Designing a minibinder for a sigma-70 ECF-like protein

The target is an RNA polymerase sigma-70 ECF-like HTH domain-containing protein from Eubacteriales.

Target sequence: MNDALNTKILLTLYKRIPEEIRRNEKKVLKIASRSFYGYGAAETMKTYEKIIDMNDEKIRLINLKLLIDKAFNLLVSEDMRVIIMRFIKGLTFQEMADELDVSIRQVFRLYDTAITSFTTQLEYLKFPQEKIAAEFGDLMIYKETCFRLSNEYGVMD

Starting binder: MDYEKMSDDELFALSKEYLKRIKESLDIIEERIGGLNEEISKSNKQLWKLVMKRARELKREYLAKQ

A model of the two together, with the target as the first chain:
Amino acid sequence: MNDALNTKILLTLYKRIPEEIRRNEKKVLKIASRSFYGYGAAETMKTYEKIIDMNDEKIRLINLKLLIDKAFNLLVSEDMRVIIMRFIKGLTFQEMADELDVSIRQVFRLYDTAITSFTTQLEYLKFPQEKIAAEFGDLMIYKETCFRLSNEYGVMD
Amino acid sequence: MDYEKMSDDELFALSKEYLKRIKESLDIIEERIGGLNEEISKSNKQLWKLVMKRARELKREYLAKQ
């Protein structure tokens, strides 16, 4: 359902957030280092603009990670385990079925329950689906993940 | 923005505004991590050091024209 799409986007991209922050930090330091040997004041202003933009991106990545962390901490342990298996460990549904010693159909039920539970915690934290898209939707990793999942859901729905 | 059309006074005033915005963003980052992420805090300190080194050079050049 569309109501859970942004939840699945967040959970899918969660693992990438620390690396994206590190990429941002490396890139901004490289840009700042080059400004010492650049040209006059005009080039420096362009460099300051880039630094401002990249720091804004970093703040939003941090806020996103903190939001997901808070939602994780509110889950009951069974739902948290299912989400960790699927989105952190990257297990296939069959691998989850094997590890939990249940049918793959039961894994889909556990998965749907865990997604719903996480969505509920996001709503409790004042982040319903539309606010998630509004606050984070223009991040590149969000757009990439949204595109990938929309293609998958369009086929599987 | 076309910086090449701006006067030295305008560029210097803008540089001070951009430094303020950079400092504010770094302060927000430090607040959000709450001291729990040493790598990010070190990166912030290094970035500010580089930005301030350039800012001091610009100030010297500006004052030399006065």
């Amino acid at each position: 359902m569309n109501d859970a799409l942004n939840t699945k986007i967040l959970l899918t991209l969660y693992k990438r957030i620390p690396e994206e922050i590190r990429r941002n930090e490396k890139k901004v330091l490289k840009i700042a280092s080059r400004s010492f040997y650049g040209y006059g004041a005009a080039e420096t202003m362009k460099t300051y603009e880039k630094i401002i933009d990249m720091n804004d991106e970093k703040i939003r990545l941090i806020n996103l990670k903190l939001l997901i962390d808070k939602a994780f901490n509110l889950l009951v342990s069974e739902d948290m385990r299912v989400i960790i298996m699927r989105f952190i460990k990257g297990l296939t549904f069959q691998e989850m079925a094997d590890e939990l010693d249940v049918s793959i159909r039961q894994v889909f039920r556990l998965y749907d329950t865990a997604i719903t539970s996480f969505t509920t915690q996001l709503e409790y934290l004042k982040f319903p689906q539309e606010k998630i898209a509004a606050e984070f939707g223009d991040l590149m990793i969000y757009k990439e993940t949204c595109f990938r999942l929309s293609n998958e859901y369009g086929v599987m729905d | 923005m076309d910086y090449e059309k701006m006067s030295d006074d305008e560029l210097f005033a803008l540089s001070k505004e951009y430094l303020k915005r950079i400092k504010e963003s770094l302060d927000i980052i430090e607040e959000r991590i709450g001291g729990l992420n040493e790598e990010i805090s070190k990166s912030n300190k290094q970035l500010w050091k580089l930005v301030m080194k350039r800012a001091r050079e610009l100030k010297r050049e500006y004052l030399a024209k006065q």

All structures and binding effects described here come from computer prediction, not from experiments at the bench.

1. Q: What happens when we change leucine 14 to alanine in the binder's first helix? A: Predicted binding is weaker, so the starting design remains the incumbent. Leu14 only grazes the target's Met45, and alanine does the same, so the contacts leave the loss unexplained. The larger side chain may help support the binder's own helix.

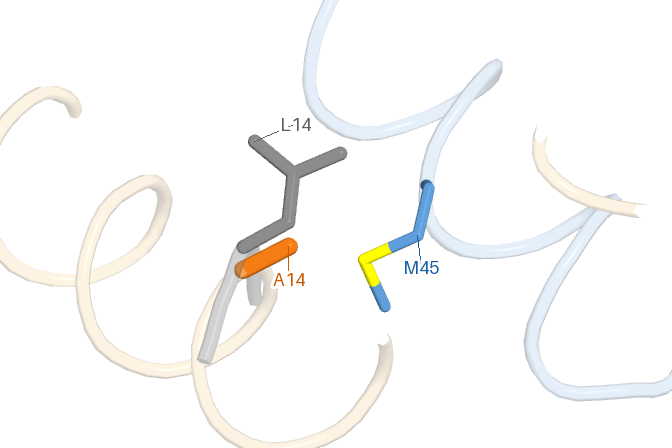
Leucine 14 to alanine near the target's Met45, with the old side chain gray, the new one orange and target residues blue. Only one of the repeated predictions is pictured each time, with dashes for its possible hydrogen bonds; some don't hold up in repeat predictions, and the text doesn't count them.

2. Q: How does isoleucine 22 to arginine, also in the first helix, fare? A: Predicted binding is far weaker, and the swap is dropped. Ile22 nestles against the target's Tyr48, Ile51 and Ile52, while the mutant cannot be placed on the target reliably. A long, charged side chain probably has no good way to settle into this greasy patch.

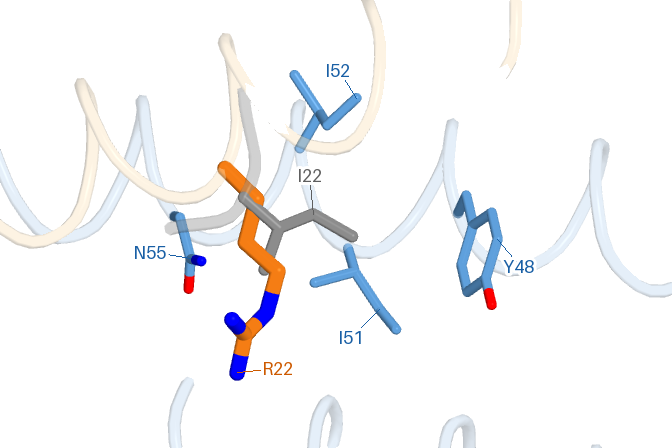
Isoleucine 22 to arginine, overlaid on the earlier design's pose, with the target's Tyr48, Ile51, Ile52 and Asn55.

3. Q: What about alanine 55 to valine in the binder's second helix? A: This mutant's predicted binding is much weaker, and the incumbent stays. Valine presses against the target's Tyr48, which alanine only brushed, and the binder's Leu19 loses that ring. Farther off, the binder's Glu4 forms a salt bridge with the target's Lys46 but approaches the like-charged Glu43. The branched valine may crowd Tyr48, though these contacts do not clearly account for so large a loss.

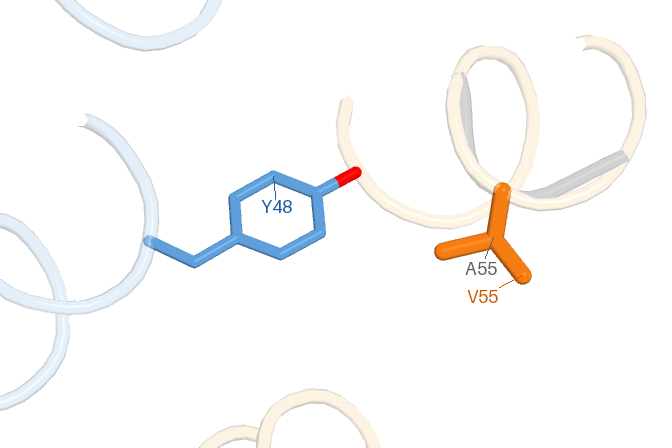
Alanine 55 to valine beside the target's Tyr48.

4. Q: What does isoleucine 22 to tryptophan do in the first helix? A: It leaves predicted binding far weaker and is discarded. As with arginine, no trustworthy arrangement of the complex emerges. Tryptophan is hydrophobic, so greasiness alone is not enough. Both replacements are bigger than isoleucine, which suggests that the space against the target's Tyr48, Ile51 and Ile52 calls for a compact side chain.

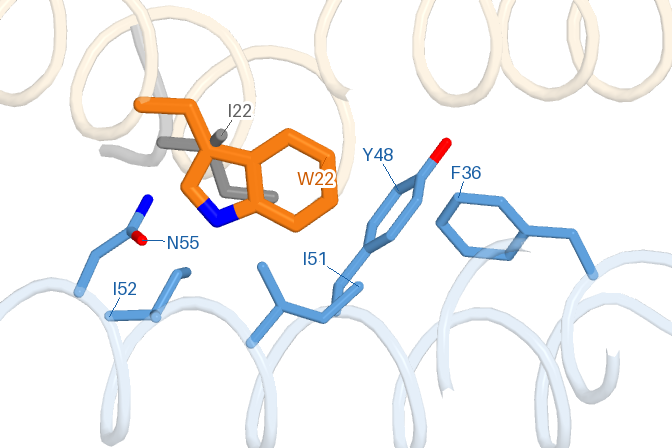
Isoleucine 22 to tryptophan with the target's Phe36, Tyr48, Ile51, Ile52 and Asn55.

5. Q: And isoleucine 40 to arginine, early in the second helix? A: Predicted binding is essentially unchanged, so the incumbent holds. Ile40 rests against the target's Glu25. Arginine adds a salt bridge to that glutamate and reaches Ile21, while the binder's Asn44 gains a hydrogen bond to the target's Lys58. However, the new positive charge also lies near the target's Arg22 and Lys58, so attraction and repulsion may cancel.

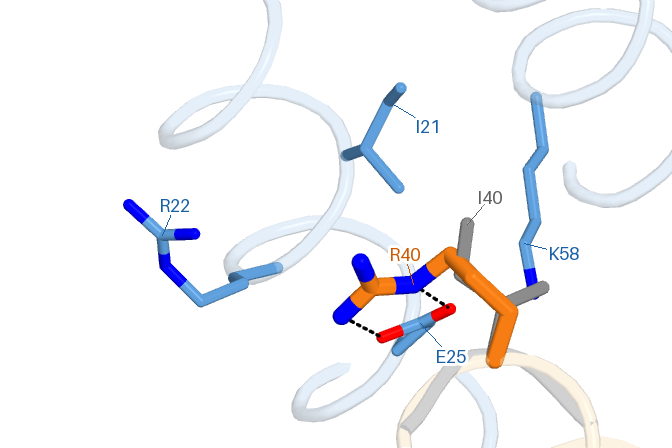
Isoleucine 40 to arginine among the target's Ile21, Arg22, Glu25 and Lys58.

6. Q: Where does arginine 54 to methionine, in the second helix, lead? A: Predicted binding is stronger, and this mutant becomes the incumbent. Arg54 lay against the target's Phe36 and made hydrogen bonds to Thr44 and the backbone of Tyr39. Methionine instead settles among Ala32, Ser35, Thr44, Thr47 and Tyr48. Elsewhere, the binder's Leu11 picks up the target's Met45, and its Leu58 leaves the target's Ala41. A shorter, uncharged side chain plausibly suits this neutral site better than arginine, even at the cost of hydrogen bonds.

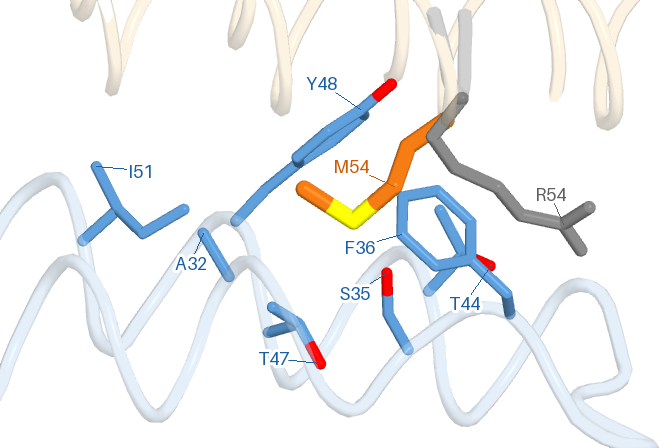
Arginine 54 to methionine with the target's Ala32, Ser35, Phe36, Thr44, Thr47, Tyr48 and Ile51.

7. Q: With Met54 in place, what follows from leucine 47 to methionine in the same helix? A: The swap weakens predicted binding and is not kept. Leu47 fits against the target's Val28, Leu29 and Ile51, whereas methionine holds only Val28. The binder's Leu50 also slips off the target's Phe36. Leucine's forked end probably fills this hydrophobic surface better than a slender, flexible chain does.

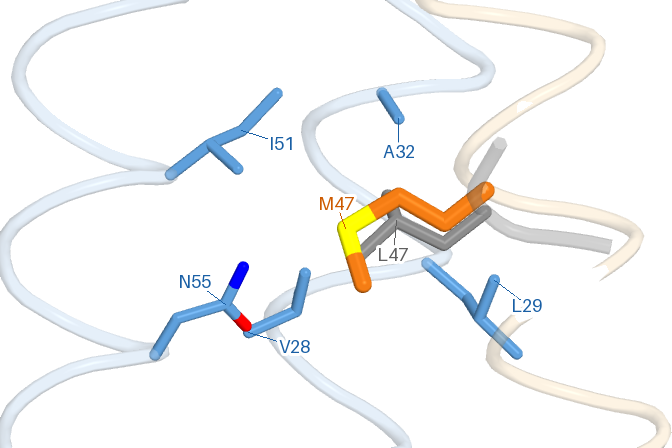
Leucine 47 to methionine with the target's Val28, Leu29, Ala32, Ile51 and Asn55.

8. Q: Does serine 15 to glycine, in the first helix, make a difference? A: Hardly any in predicted binding, and Ser15 stays. Serine sits against the target's Met45, while glycine only skims Met45 and Tyr48. The binder's Leu58 gains the target's Ala41 and Met45, as its Leu11, Leu19 and Met54 lose Met45, Tyr48 and Thr44, respectively. The contacts seem to be redistributed with little net effect.

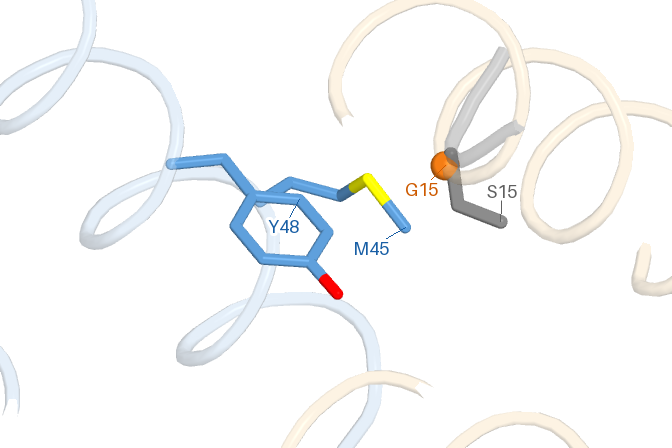
Serine 15 to glycine near the target's Met45 and Tyr48.

9. Q: What comes of asparagine 37 to aspartate, in the loop between the binder's helices? A: Predicted binding stays level, and the incumbent is retained. Asn37 has no consistent partner, whereas aspartate forms a salt bridge with the target's Arg22. Meanwhile, the binder's Leu50 and Lys53 lose the target's Phe36. A charge pair at the edge of an interface often earns little because water competes for both partners, and that may apply here.

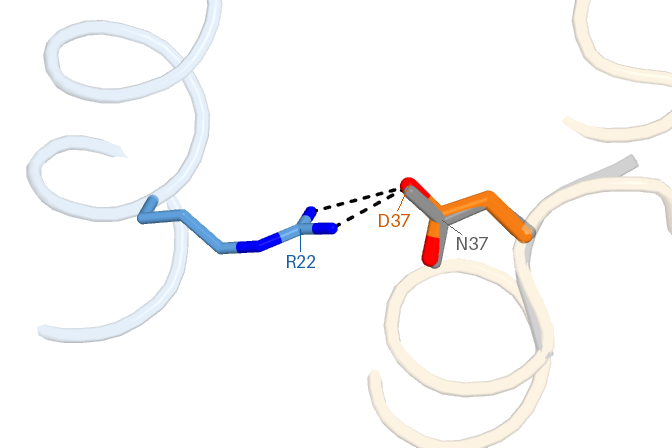
Asparagine 37 to aspartate with the target's Arg22.

10. Q: How does the first helix respond when we change tyrosine 18 to glutamine? A: Weaker predicted binding results, so tyrosine is kept. Its ring spans the target's Met45, Tyr48, Glu49 and Ile52, and glutamine reaches all but Glu49. Among other shifts, the binder's Leu11, Leu19 and Leu50 lose the target's Met45, Tyr48 and Phe36, respectively. A broad aromatic face likely covers this mostly nonpolar stretch better than a narrow, polar side chain.

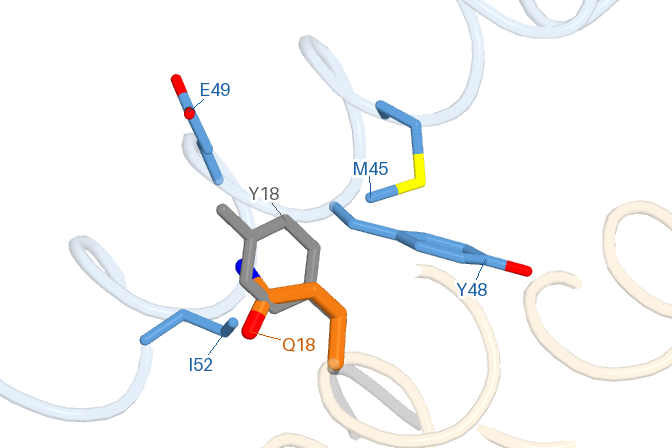
Tyrosine 18 to glutamine with the target's Met45, Tyr48, Glu49 and Ile52.

11. Q: What is the effect of arginine 21 to lysine, in the first helix? A: Predicted binding is much the same, and the swap is set aside. Either side chain leans on the target's Ile52, presumably through the hydrocarbon stem that both possess. The binder's Leu50 and Lys53 again part from the target's Phe36 without evident cost, suggesting that those contacts are dispensable.

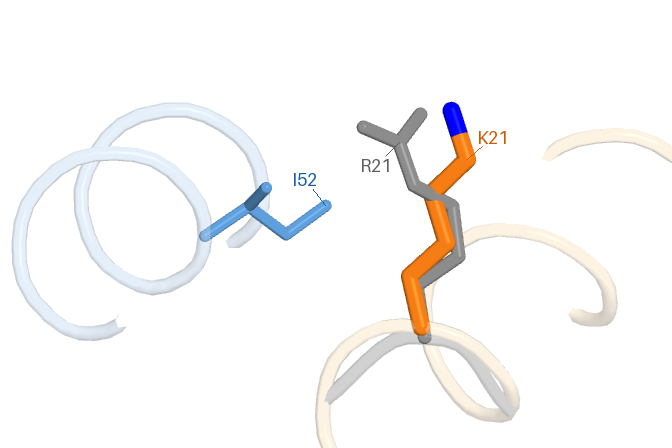
Arginine 21 to lysine beside the target's Ile52.

12. Q: What if we change serine 15 to phenylalanine in the first helix? A: There is no clear change in predicted binding, and the incumbent stands. The ring keeps the target's Met45 and adds Tyr48, while the binder's Val51 also engages Tyr48 and its Leu58 reaches the target's Ala41. Since glycine, serine and phenylalanine fare alike, this position appears tolerant of size. Extra contact need not mean stronger predicted binding.

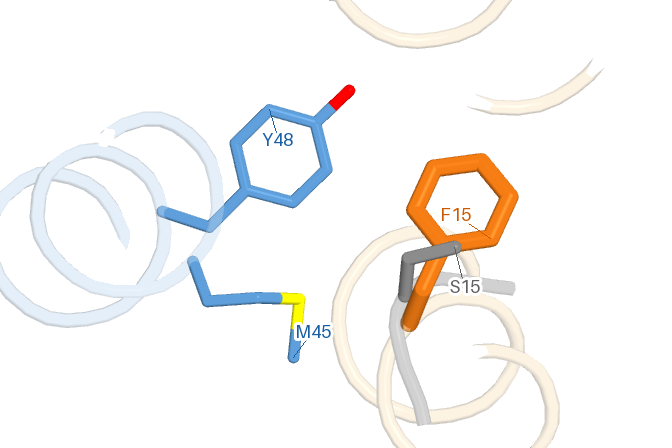
Serine 15 to phenylalanine with the target's Met45 and Tyr48.

13. Q: How about isoleucine 33 to glycine, late in the first helix? A: Predicted binding grows stronger, making this mutant the incumbent. Ile33 lay against the target's Ile62, which glycine scarcely reaches. In exchange, the binder's Leu36 meets the target's Lys65 and Leu66, and its Ile40 meets the target's Ile21. Removing bulk and freeing the backbone may let the turn between the helices sit closer to the target.

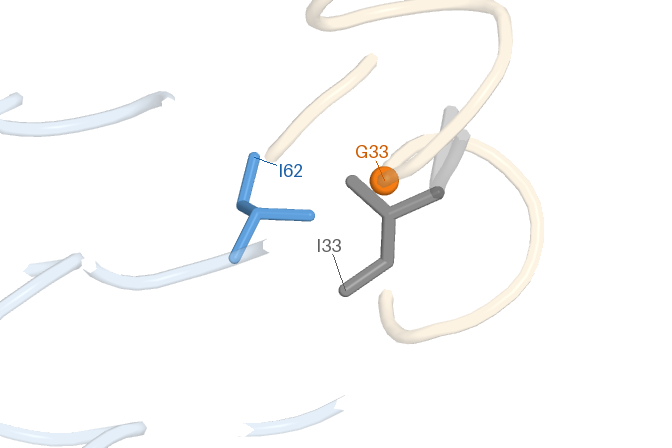
Isoleucine 33 to glycine near the target's Ile62.

14. Q: With Gly33 and Met54 carried forward, what does leucine 19 to methionine do in the first helix? A: It leaves predicted binding about where it was, so leucine remains. Both residues rest against the target's Tyr48, and no other contact changes. This side of the ring seems to accept either hydrophobic shape, unlike the surface facing the binder's Leu47.

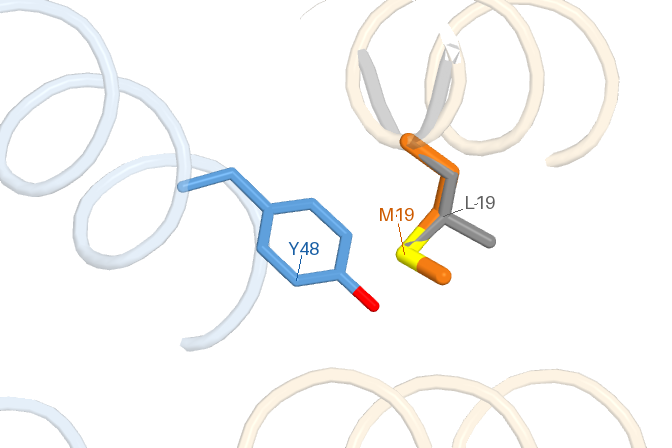
Leucine 19 to methionine beside the target's Tyr48.

15. Q: And methionine 54 to asparagine, in the second helix? A: Predicted binding is comparable, and Met54 is retained. Asparagine trades methionine's snug fit for hydrogen bonds to the target's Tyr48 and the backbone of Ser35. Nearby, the binder's Ala55 loses its backbone hydrogen bond to Tyr48, and its Leu58 moves from the target's Thr44 to Ala41. Because a polar residue serves as well, the earlier gain may owe more to removing arginine's charge or length than to adding hydrophobicity.

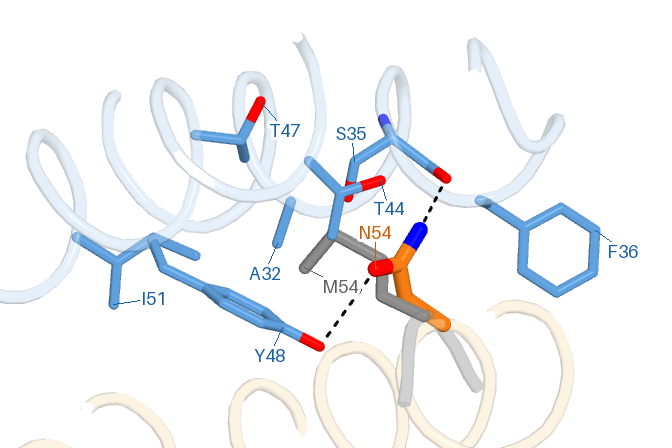
Methionine 54 to asparagine with the target's Ala32, Ser35, Phe36, Thr44, Thr47, Tyr48 and Ile51.

16. Q: What happens with glutamate 39 to aspartate, early in the second helix? A: Predicted binding holds steady, and the swap is not adopted. Both acids make only glancing contact with the target's Glu25. The binder's Leu58 gains the target's Ala41, while its Leu11 loses Ala41 and Met45. Shortening a peripheral side chain while keeping its charge seems to matter little.

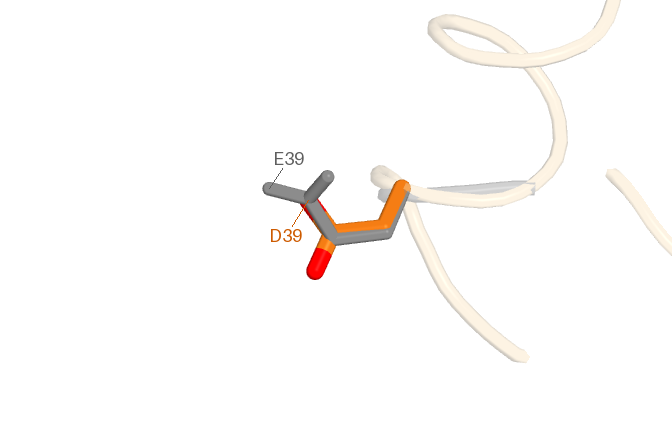
Glutamate 39 to aspartate, with no target residue near enough to be drawn.

17. Q: What about glutamate 61 to arginine, late in the second helix? A: Predicted binding is far weaker, and the incumbent stays. Glu61 lies only at the fringe of the target's Tyr39 and Ala41, yet the mutant yields no dependable bound arrangement. Such light contacts cannot explain the result. Reversing the charge might disturb the binder's own fold, which has several lysines and arginines nearby, but that is conjecture.

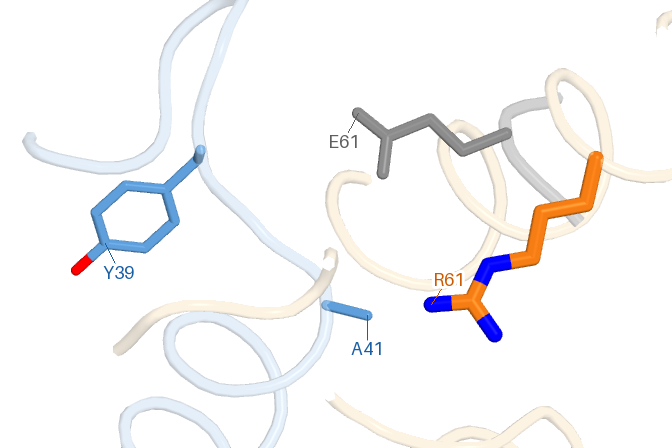
Glutamate 61 to arginine, overlaid on the earlier design's pose, with the target's Tyr39 and Ala41.

The best design overall combines arginine 54 to methionine with isoleucine 33 to glycine. Its predicted binding is far stronger than that of the starting binder, and its interface is modelled with confidence.

Final binder: MDYEKMSDDELFALSKEYLKRIKESLDIIEERGGGLNEEISKSNKQLWKLVMKMARELKREYLAKQ

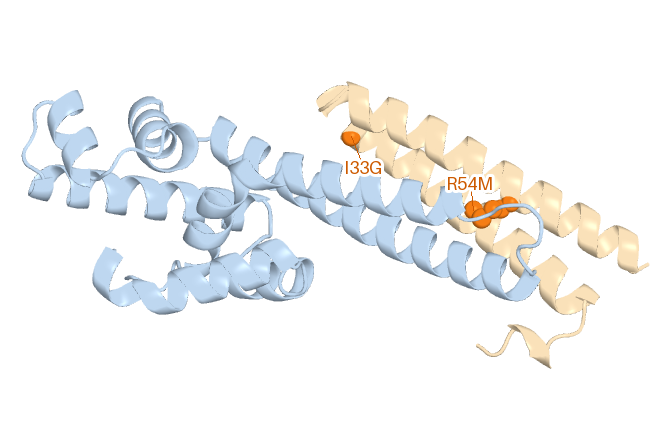
The whole final complex, with the target pale blue, the binder pale orange and the side chains that differ from the start shown as orange spheres.

What does this target want from a binder? The predictions favor close, largely hydrophobic coverage of its Met45, Tyr48, Ile51 and Ile52, and of its Val28 and Leu29. On the binder, that means a broad aromatic at 18, a compact isoleucine at 22 and a branched leucine at 47. They also favor an uncharged methionine or asparagine at 54, a small alanine at 55, and glycine at 33, which accompanies the approach of Leu36 to the target. Leu14 and Glu61 are worth keeping, although their contacts do not show why.

The modelled interface also includes the binder's Ile28 and Ile29 against the target's Ile59, and hydrogen bonds from the binder's Tyr3, Ser25 and Arg32 to the target's Glu49, Asn55 and Asn63, respectively. No swap tests those binder positions.

Binder positions 15, 19, 21, 37, 39 and 40 tolerate the swaps tried, and new salt bridges from 37 or 40 bring no predicted gain. The predictions argue against bulky or charged residues at 22, valine at 55, arginine at 54 or 61, and any of the trimmed or more slender side chains tried at 14, 18 and 47.